# Shaping a nanobody against a bacterial cation tolerance protein

Our target was a bacterial periplasmic divalent cation tolerance protein. The site centred on an exposed loop, flanked by helix and strand, where acidic and hydrophobic side chains lay close together.

Target sequence: MSSPPPLRLLFSTCPDPASAARIAQVLVEERLAACVSRLPGVHATYRWQDVVEQAEEVLLLIKTAADRIPALQQRLCELHPFDLPELIELEVAGGLPAYLQWVYAETREEP

Starting nanobody: DVQLVESGGGLVQPGGSLRLSCAASGRTSSLRSYGWFRQAPGKAREFVVAINPFGITYDAVSLEGRFTISRDNAKNTVYLQINSLRPEDTAVYYCASHEAGHKKRRDEPKDYDYWGQGTLVTVSS

In silico complex, binder last:
């Protein structure tokens, strides 16, 4: 019995729908991600220079393979309007095997 | 406090190139981001390009990659290379900086805490 492919779920947040849509498009086109889900209506509360601030954002859920992460991180930083973009990586413990294989297949640099 | 002084503006012909400099002094640190903005007569200030402390650049999509930012931390200087100049690039060009931070937009003027006085670039028609 073989191990599942090493897949990752990443979270990022964007300040507006246009930047979220552009990032999602580029990551999928360049096979850095198999799918990017965009969830609007996110409200962030955070501290900056001793002031608690609020922001409305779009959440990105990024499905990809572990071996694509270094290139994905670099590309995200080039596309993202924030100086310090949120990018948090979670391990995929399992899932529907055909779906996991599809995520892996769609993130190979060449067909 | 950070002081920014731009230089290198002038009159250029369409299709030409120009390199602007921004000298930073005062309480500079390696954790500052820098950006270039421009303002044409009668228009709002417009984002051009930015660079974060790690050398990652962020460009305005509408400018088609004709503008390149770089930094020399040893000289505390930031550069803007402008290529394939067009008459619509005529504007006062401003250097700006801010401490790189969570939720700070590189393309939003109000997220920048220090600004230079600007240098005029004129592209002849």
């Amino acid at each position: 019995m073989s191990s599942p492919p090493p897949l990752r779920l990443l979270f990022s947040t964007c300040p507006d729908p246009a930047s979220a849509a552009r990032i999602a498009q580029v990551l999928v086109e360049e096979r850095l991600a198999a799918c990017v889900s965009r969830l609007p209506g996110v409200h962030a509360t955070y501290r900056w220079q001793d002031v608690v601030e609020q922001a409305e954002e779009v959440l990105l859920l990024i499905k990809t393979a572990a071996d694509r992460i270094p290139a994905l991180q670099q590309r995200l930083c080039e596309l993202h309007p924030f100086d310090l973009p949120e990018l948090i990586e979670l391990e995929v413990a399992g899932g529907l095997p055909a779906y996991l294989q599809w995520v892996y297949a769609e993130t190979r640099e060449e067909p | 406090d950070v002081q920014l002084v731009e230089s290198g503006g002038g009159l250029v012909q369409p299709g030409g190139s120009l390199r602007l400099s921004c000298a930073a002094s005062g309480r500079t640190s390696s954790l500052r981001s820098y950006g270039w903005f421009r303002q044409a007569p009668g228009k709002a200030r417009e984002f051009v390009v930015a660079i974060n402390p790690f050398g990652i650049t962020y460009d305005a999509v509408s400018l088609e990659g004709r503008f390149t930012i770089s930094r020399d931390n040893a000289k505390n200087t930031v550069y803007l290379q402008i290529n394939s100049l067009r008459p619509e690039d005529t504007a006062v060009y401003y250097c700006a900086s801010h401490e790189a931070g969570h939720k700070k937009r590189r393309d939003e003027p109000k997220d920048y805490d220090y600004w230079g006085q600007g240098t005029l670039v004129t592209v002849s028609s």

Residues are numbered sequentially along each chain, not by an antibody scheme. Every structure and outcome here was computed, and none was checked by experiment.

Initially, the binder's CDR3 reached the target's Pro81, Phe82 and Asp83, with salt bridges to Asp16 and Glu57, while CDR2 lay along target residues 77 to 81. A script chose the binder substitutions, and each design was compared with the template, the best design up to that point.

## p.Glu99Thr + p.Lys104Ile

This design was a poorer predicted binder than the starting nanobody. In CDR3, Ile104 kept the backbone hydrogen bond to target Asp83 and the contact with Trp48, while Thr99 only grazed target Gln49. Binder Arg106 lost touch with target Phe82, but such modest changes did not clearly explain the decline.

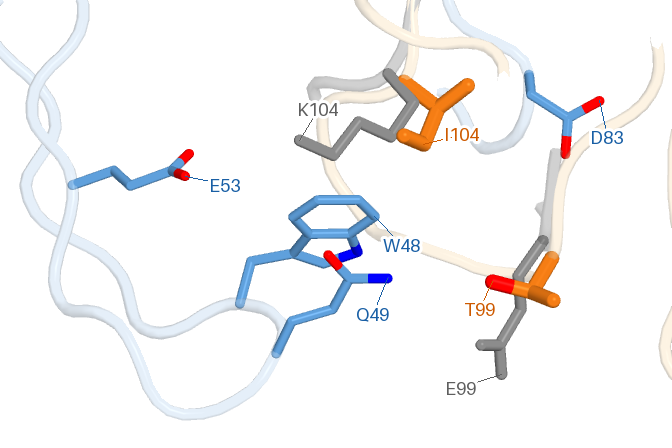
Here p.Lys104Ile and p.Glu99Thr appear with target Trp48, Gln49 and Asp83, with old side chains gray, new ones orange and target residues blue. In every panel, a dashed line is a polar contact in that particular model; only those that persist from model to model count as bonds in the text.

## p.Ser33Lys + p.Ile56Arg + p.Tyr58Leu + p.Lys103Ala

The modelled interface deteriorated sharply, and the nanobody could not be placed reliably. Alanine could not preserve the salt bridge from binder Lys103 to target Glu57, and a long cation replaced Ser33, a hydrogen-bond partner of target Asp83. Either may have mattered, as may the changes in CDR2.

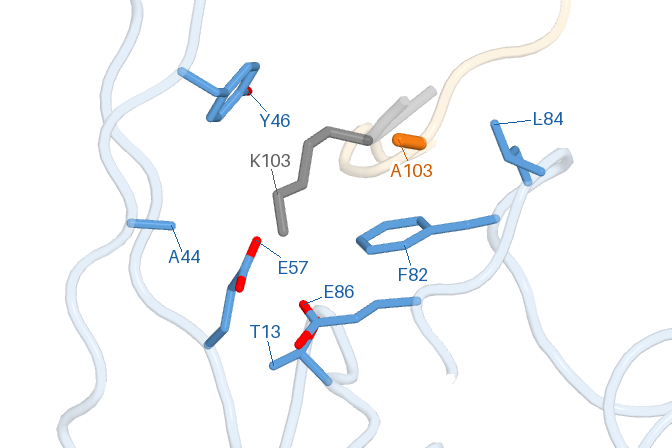
The p.Lys103Ala substitution is shown with target Tyr46, Glu57 and Phe82.

## p.Arg105Lys + p.Arg106Lys

Exchanging these CDR3 arginines was predicted to be deleterious. Lys106 preserved the hydrogen bonds to the target's backbone. Lys105 still lay against target Pro15 and Phe82 but lost the salt bridge to Asp16, suggesting that arginine's reach and broad charged tip mattered there.

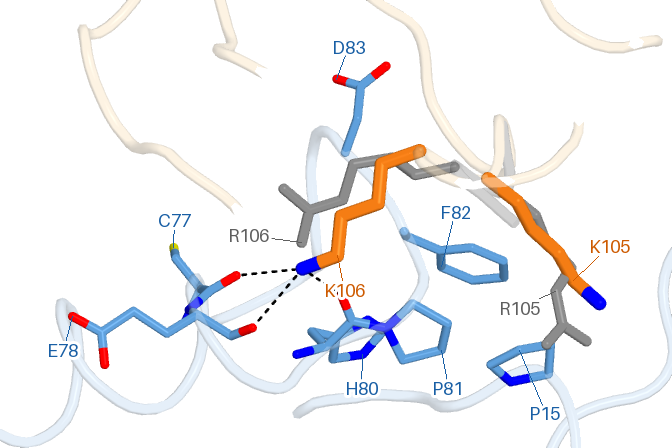
Both p.Arg105Lys and p.Arg106Lys are shown with target Pro15, Pro81 and Phe82.

## p.Asn52Val + p.Arg105Lys

This pair underperformed severely in silico, yielding no dependable binding mode. The arginine that paired with target Asp16 was again missing. Valine also put a branched, nonpolar group in CDR2 where asparagine had brushed target Asp83, which may have compounded the loss.

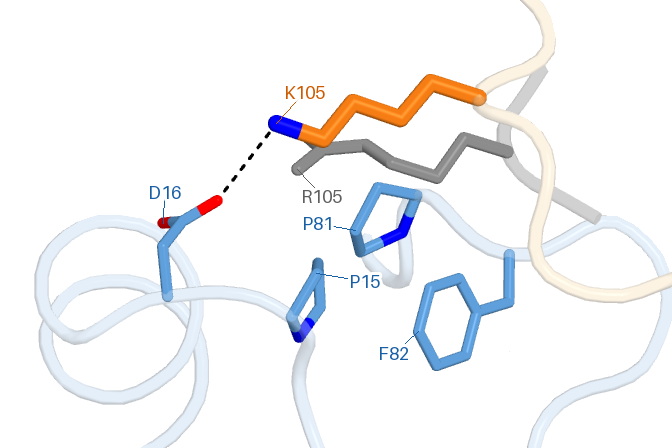
Target Pro15, Asp16 and Phe82 are drawn around p.Arg105Lys.

## p.Ser33Thr + p.Asn52Ser + p.Ala100Ser + p.Arg106Lys

This design outperformed the starting nanobody in silico and became the template. Thr33 retained the hydrogen bond to target Asp83, Ser100 sat more firmly against that aspartate, and Ser52 made no lasting contact. Lys106 still bonded to the target backbone at Cys77, His80 and Pro81. No substitution could be credited alone, but lysine at 106 appeared tolerable, pointing suspicion for the earlier losses toward position 105.

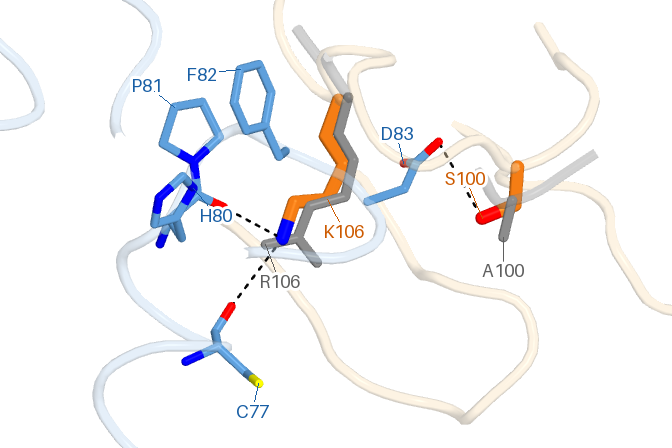
Here p.Arg106Lys and p.Ala100Ser appear with target Cys77, His80, Pro81 and Asp83.

## p.Tyr58His + p.Lys103Thr

These substitutions were predicted to destabilize the complex. Both added hydrogen bonds, His58 to the backbone of target Glu78 and Thr103 to target Tyr46. However, the salt bridge from position 103 to target Glu57 disappeared, and the new bonds perhaps could not make up for it.

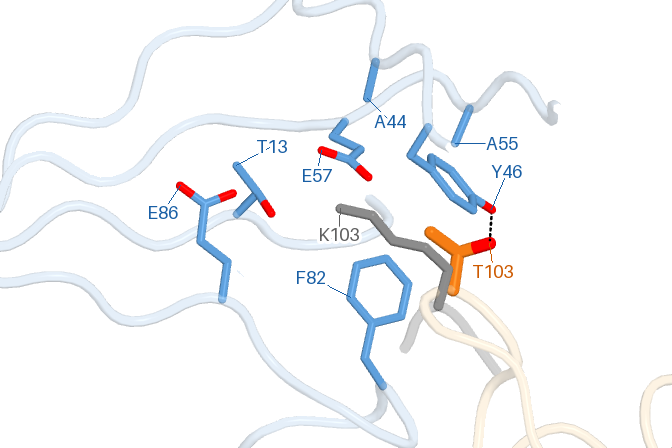
The p.Lys103Thr substitution is shown with target Tyr46, Ala55, Glu57 and Phe82.

## p.Ser100Asp + p.Gly101Thr + p.Lys103Ser + p.Lys104Met

The result was a much poorer predicted binder, with no trustworthy placement. CDR3 gave up both lysines, including the partner of target Glu57, and acquired a carboxylate at a position adjoining target Asp83. That shift toward negative charge plausibly clashed with an acidic site.

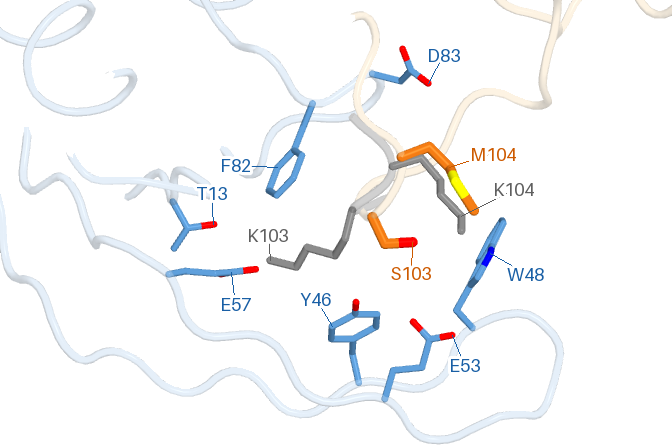
Target Tyr46, Trp48, Glu57 and Asp83 accompany p.Lys103Ser and p.Lys104Met.

## p.Tyr58Leu + p.His102Leu

The modelled interface improved, and both leucines entered the template. His102 had hydrogen-bonded to the backbone of target Leu84, whereas Leu102 nestled against the target's Tyr46, Trp48 and Leu84, a hydrophobic patch suited to an aliphatic side chain. Leu58 kept target Leu79 and Pro81 while releasing His80. Binder Ser52 also gained a hydrogen bond to the backbone of target Asp83. Better nonpolar packing was a likely cause, though the credit could not be divided.

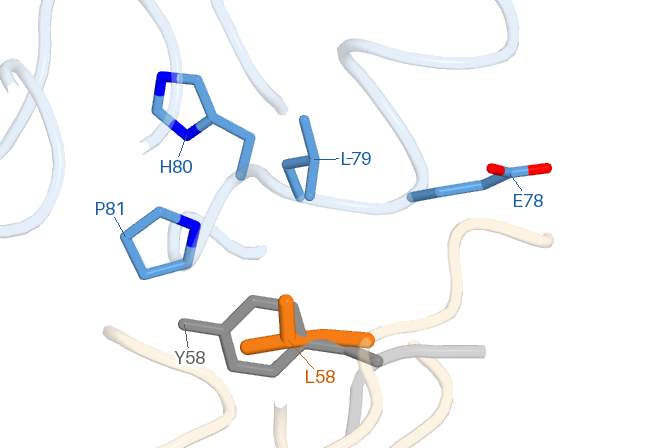
The p.Tyr58Leu substitution is shown with target Leu79, His80 and Pro81.

## p.Phe54Val + p.Ile56Pro + p.Ser100Ile + p.Leu102Glu

This combination was predicted to be strongly deleterious. Phe54 had covered the target's Trp48, Asp83 and Leu84, but valine scarcely reached Asp83. Pro56 lost target Leu84 and Pro85, Ile100 lost a backbone hydrogen bond to target Trp48, and charged Glu102 left the aromatic patch. Stripping away so much hydrophobic contact probably drove the decline.

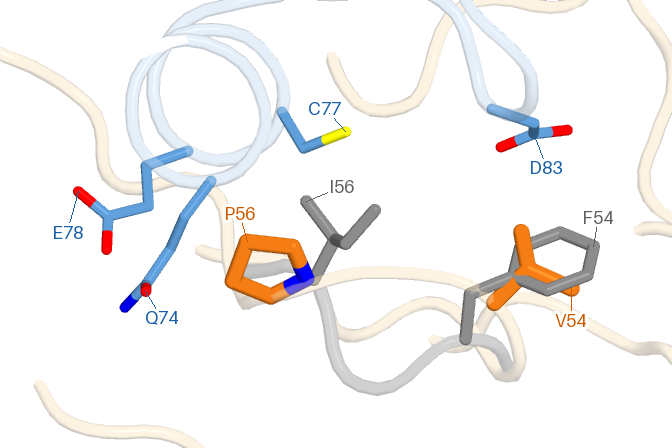
With the old binder laid onto the new pose, p.Ile56Pro and p.Phe54Val appear beside target Cys77, Glu78 and Asp83.

## p.Gly101Asn + p.Leu102Phe

The pair underperformed the template in silico. Asn101 kept the backbone hydrogen bond to target Asp83 and added a bond to Glu53. Phe102 bonded backbone to backbone with target Leu84 but lost Tyr46, and binder Lys103 slipped from target Ala55. Extra hydrogen bonds were evidently no guarantee of a better prediction.

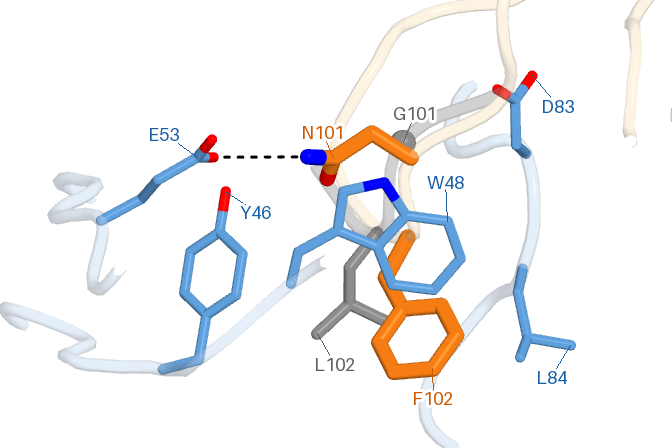
Here p.Leu102Phe and p.Gly101Asn appear with target Tyr46, Trp48, Glu53 and Leu84.

## p.Leu58Ile + p.Asp59Glu + p.Gly101Ser + p.Lys104Pro

These changes were predicted to destabilize the complex greatly, leaving its geometry uncertain. The CDR2 substitutions were conservative, but binder positions 101 and 104 had both held target Asp83 through their backbones. Proline, which restricts the chain and lacks an amide hydrogen, may have disrupted that arrangement.

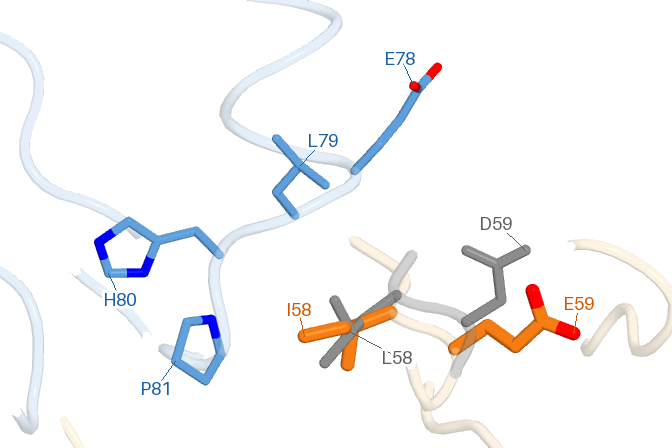
Target Glu78, Leu79 and Pro81 are drawn with p.Leu58Ile and p.Asp59Glu.

## p.Leu31Val + p.Ser100Asn + p.Leu102Pro + p.Asp107Glu

Here the modelled interface deteriorated markedly. Pro102 retained target Trp48 but not Tyr46 or Leu84, and Asn100 lost the backbone bond to target Trp48. Binder Ser52 and Phe54 also came away from target Asp83. Positions 31 and 107 had been peripheral, so a disturbed CDR3 seemed the likelier cause.

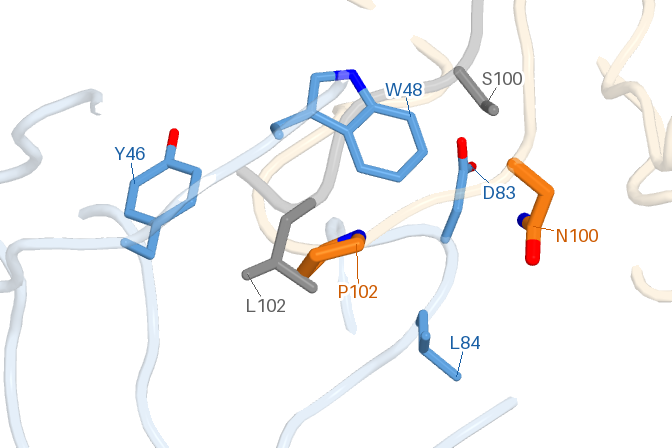
Both p.Leu102Pro and p.Ser100Asn are shown with target Tyr46, Trp48, Asp83 and Leu84.

## p.Ser52Arg + p.Leu58Tyr + p.Glu99Ser + p.Asp107Gln

A far poorer predicted binder emerged, without a credible docked arrangement. Binder positions 99 and 107 had only skimmed the target, and tyrosine had fitted at 58 before. Ser52, however, sat snugly against target Asp83, where arginine may have been too large despite its complementary charge.

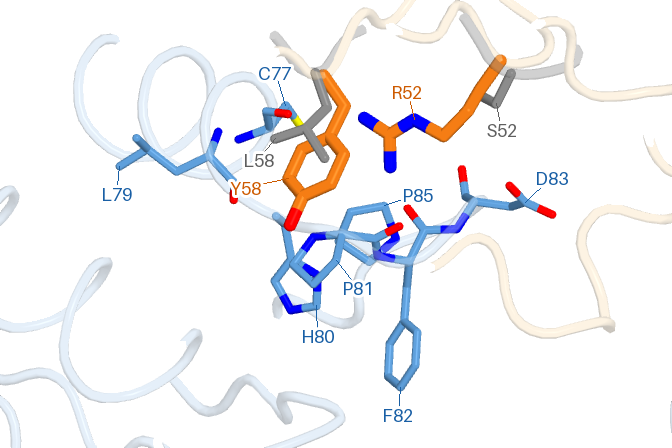
Laid onto the template's pose, p.Ser52Arg and p.Leu58Tyr appear with target Leu79, Pro81 and Asp83.

## p.Asp59Asn + p.Gly101Phe + p.Leu102Asn + p.Lys104Glu

In silico, this design fell far below the template, and its position on the target was unresolved. Polar asparagine replaced the leucine on the target's hydrophobic patch, while a bulky ring at 101 and a negative charge at 104 flanked target Asp83. Any of these could have been damaging.

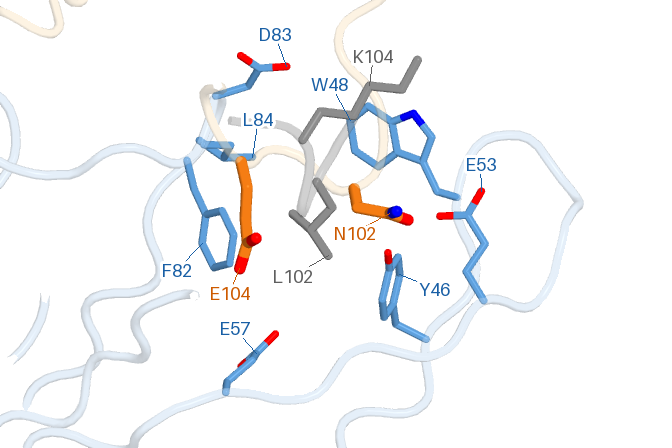
Laid onto the template's pose, p.Leu102Asn and p.Lys104Glu appear with target Tyr46, Trp48, Asp83 and Leu84.

## p.Thr33Ile + p.Ser52Phe + p.Thr57Gly + p.Asp59Leu

The predicted effect was severely deleterious, and no convincing complex formed. Binder Thr33 and Ser52 had both hydrogen-bonded to target Asp83, and their nonpolar replacements had no hydroxyl to offer. That loss, perhaps with crowding by phenylalanine, seemed more important than the marginal contacts of binder positions 57 and 59.

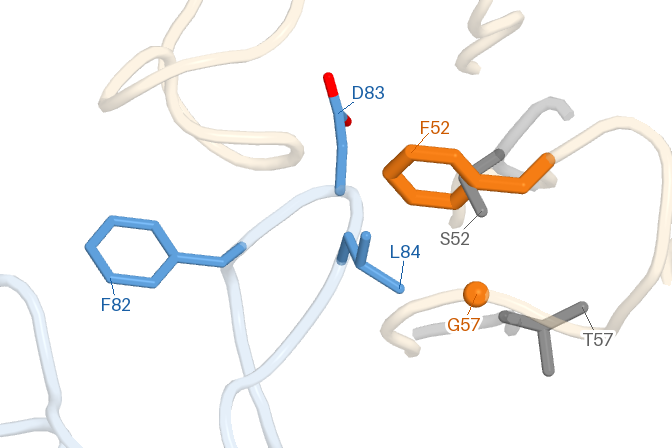
Laid onto the template's pose, p.Ser52Phe and p.Thr57Gly appear with target Phe82, Asp83 and Leu84.

## p.Ser52Pro + p.Ile56Thr + p.Leu58Tyr + p.Ser100Arg

Substantial destabilization of the complex was predicted. Pro52 lost target Asp83, and Thr56 exchanged the target's Cys77, Leu84 and Pro85 for Glu78. Tyr58 regained target His80, but Arg100 lay against target Asp83 without forming a salt bridge. Binder Phe54 and His98 also lost interactions with that aspartate, suggesting a generally loosened grip.

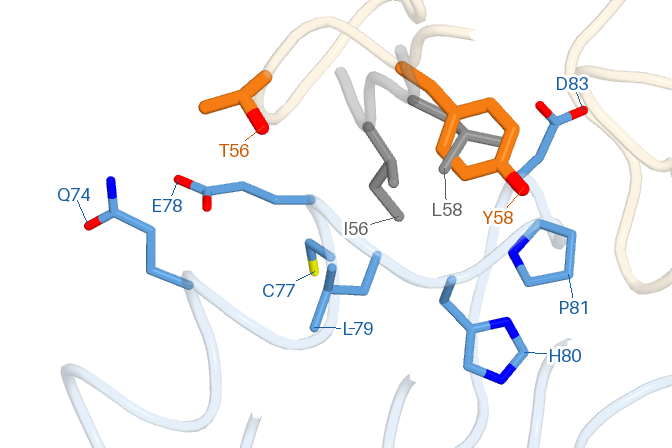
Target Cys77, Glu78, Leu79 and His80 accompany p.Leu58Tyr and p.Ile56Thr.

## p.Leu58Tyr + p.His98Tyr + p.Leu102Phe + p.Lys104Gly

This design was a poorer predicted binder, although every substituted position kept its partners. Tyr98 and Gly104 still bonded to target Asp83, and Phe102 covered the hydrophobic patch. Elsewhere, binder Thr33 and Ser52 lost their hydrogen bonds to that aspartate, perhaps because the larger rings shifted the fit.

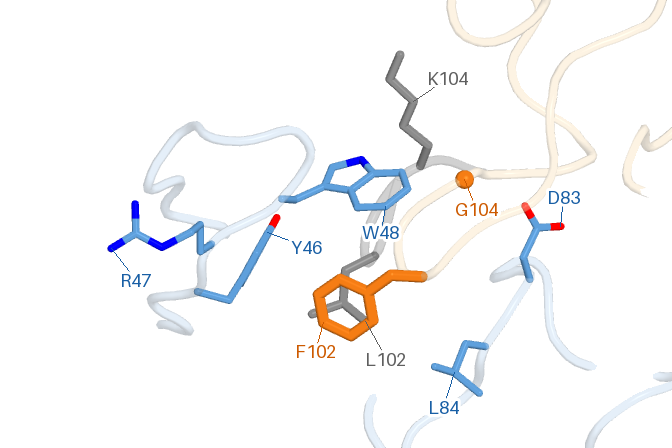
Here p.Leu102Phe and p.Lys104Gly appear with target Tyr46, Trp48, Asp83 and Leu84.

## p.His98Arg + p.Lys104Gly

This pair was predicted to be roughly neutral, so the template stood. Arg98 replaced histidine's hydrogen bond to target Asp83 with a salt bridge, and Gly104 preserved the backbone bond. The lysine side chain at 104 thus looked dispensable, unless the two effects had cancelled.

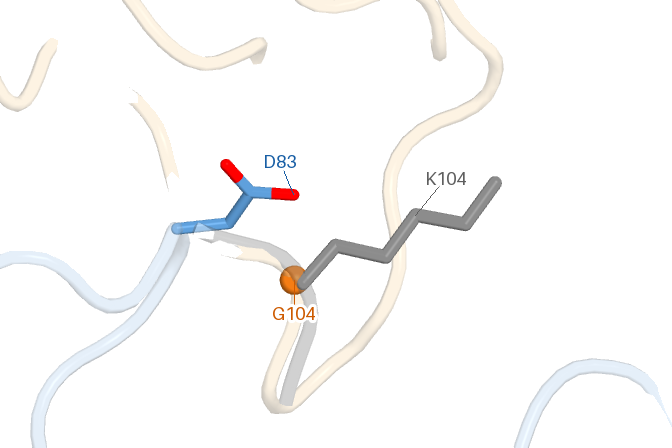
The p.Lys104Gly substitution is shown with target Asp83.

## p.Leu31Gly + p.Pro53Gly

These substitutions were predicted to be beneficial and were kept. In CDR1, Leu31 had only brushed target Gln49, and neither glycine made a persistent contact, so the contacts did not explain the gain. Added flexibility may have let CDR1 and CDR2 settle more comfortably.

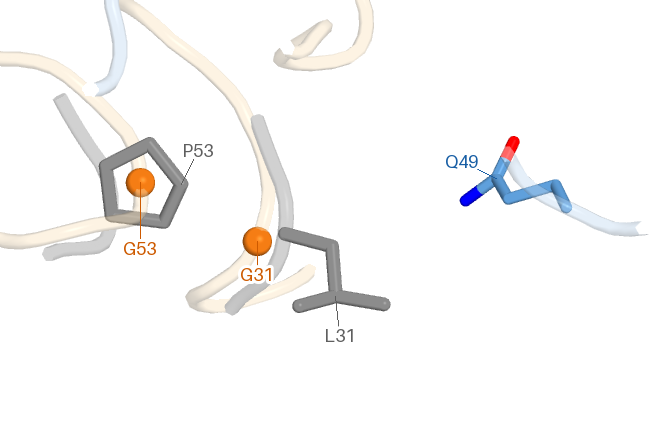
Both p.Leu31Gly and p.Pro53Gly are shown with target Gln49.

## The resulting nanobody

That design was the best overall, a far better predicted binder than the start, with a confidently modelled interface. It carried p.Leu31Gly + p.Ser33Thr + p.Asn52Ser + p.Pro53Gly + p.Tyr58Leu + p.Ala100Ser + p.His102Leu + p.Arg106Lys.

Final sequence: DVQLVESGGGLVQPGGSLRLSCAASGRTSSGRTYGWFRQAPGKAREFVVAISGFGITLDAVSLEGRFTISRDNAKNTVYLQINSLRPEDTAVYYCASHESGLKKRKDEPKDYDYWGQGTLVTVSS

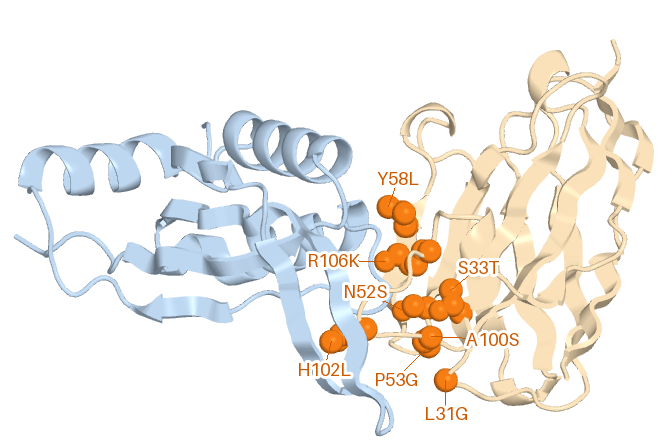
The whole final complex shows the target in pale blue, the binder in pale orange and side chains differing from the start as orange spheres.

## What this target wanted

The predictions favored surrounding target Asp83 with small hydroxyl side chains at binder positions 33, 52 and 100, histidine or arginine at 98, and backbone hydrogen bonds from Gly101 and position 104. Binder Phe54, Ile56, Leu58 and Leu102 supplied hydrophobic cover for the target's Tyr46, Trp48, Cys77, Leu79, Pro81, Leu84 and Pro85. Lys103 and Arg105 paired with target Glu57 and Asp16, Lys106 held the target's backbone, and glycines suited positions 31 and 53.

Though drawn from combined substitutions, the predictions argued against breaking those salt bridges, putting bulky or nonpolar residues at 52, replacing Leu102 with a polar residue, and introducing acids or proline into the CDR3 stretch from 100 to 104.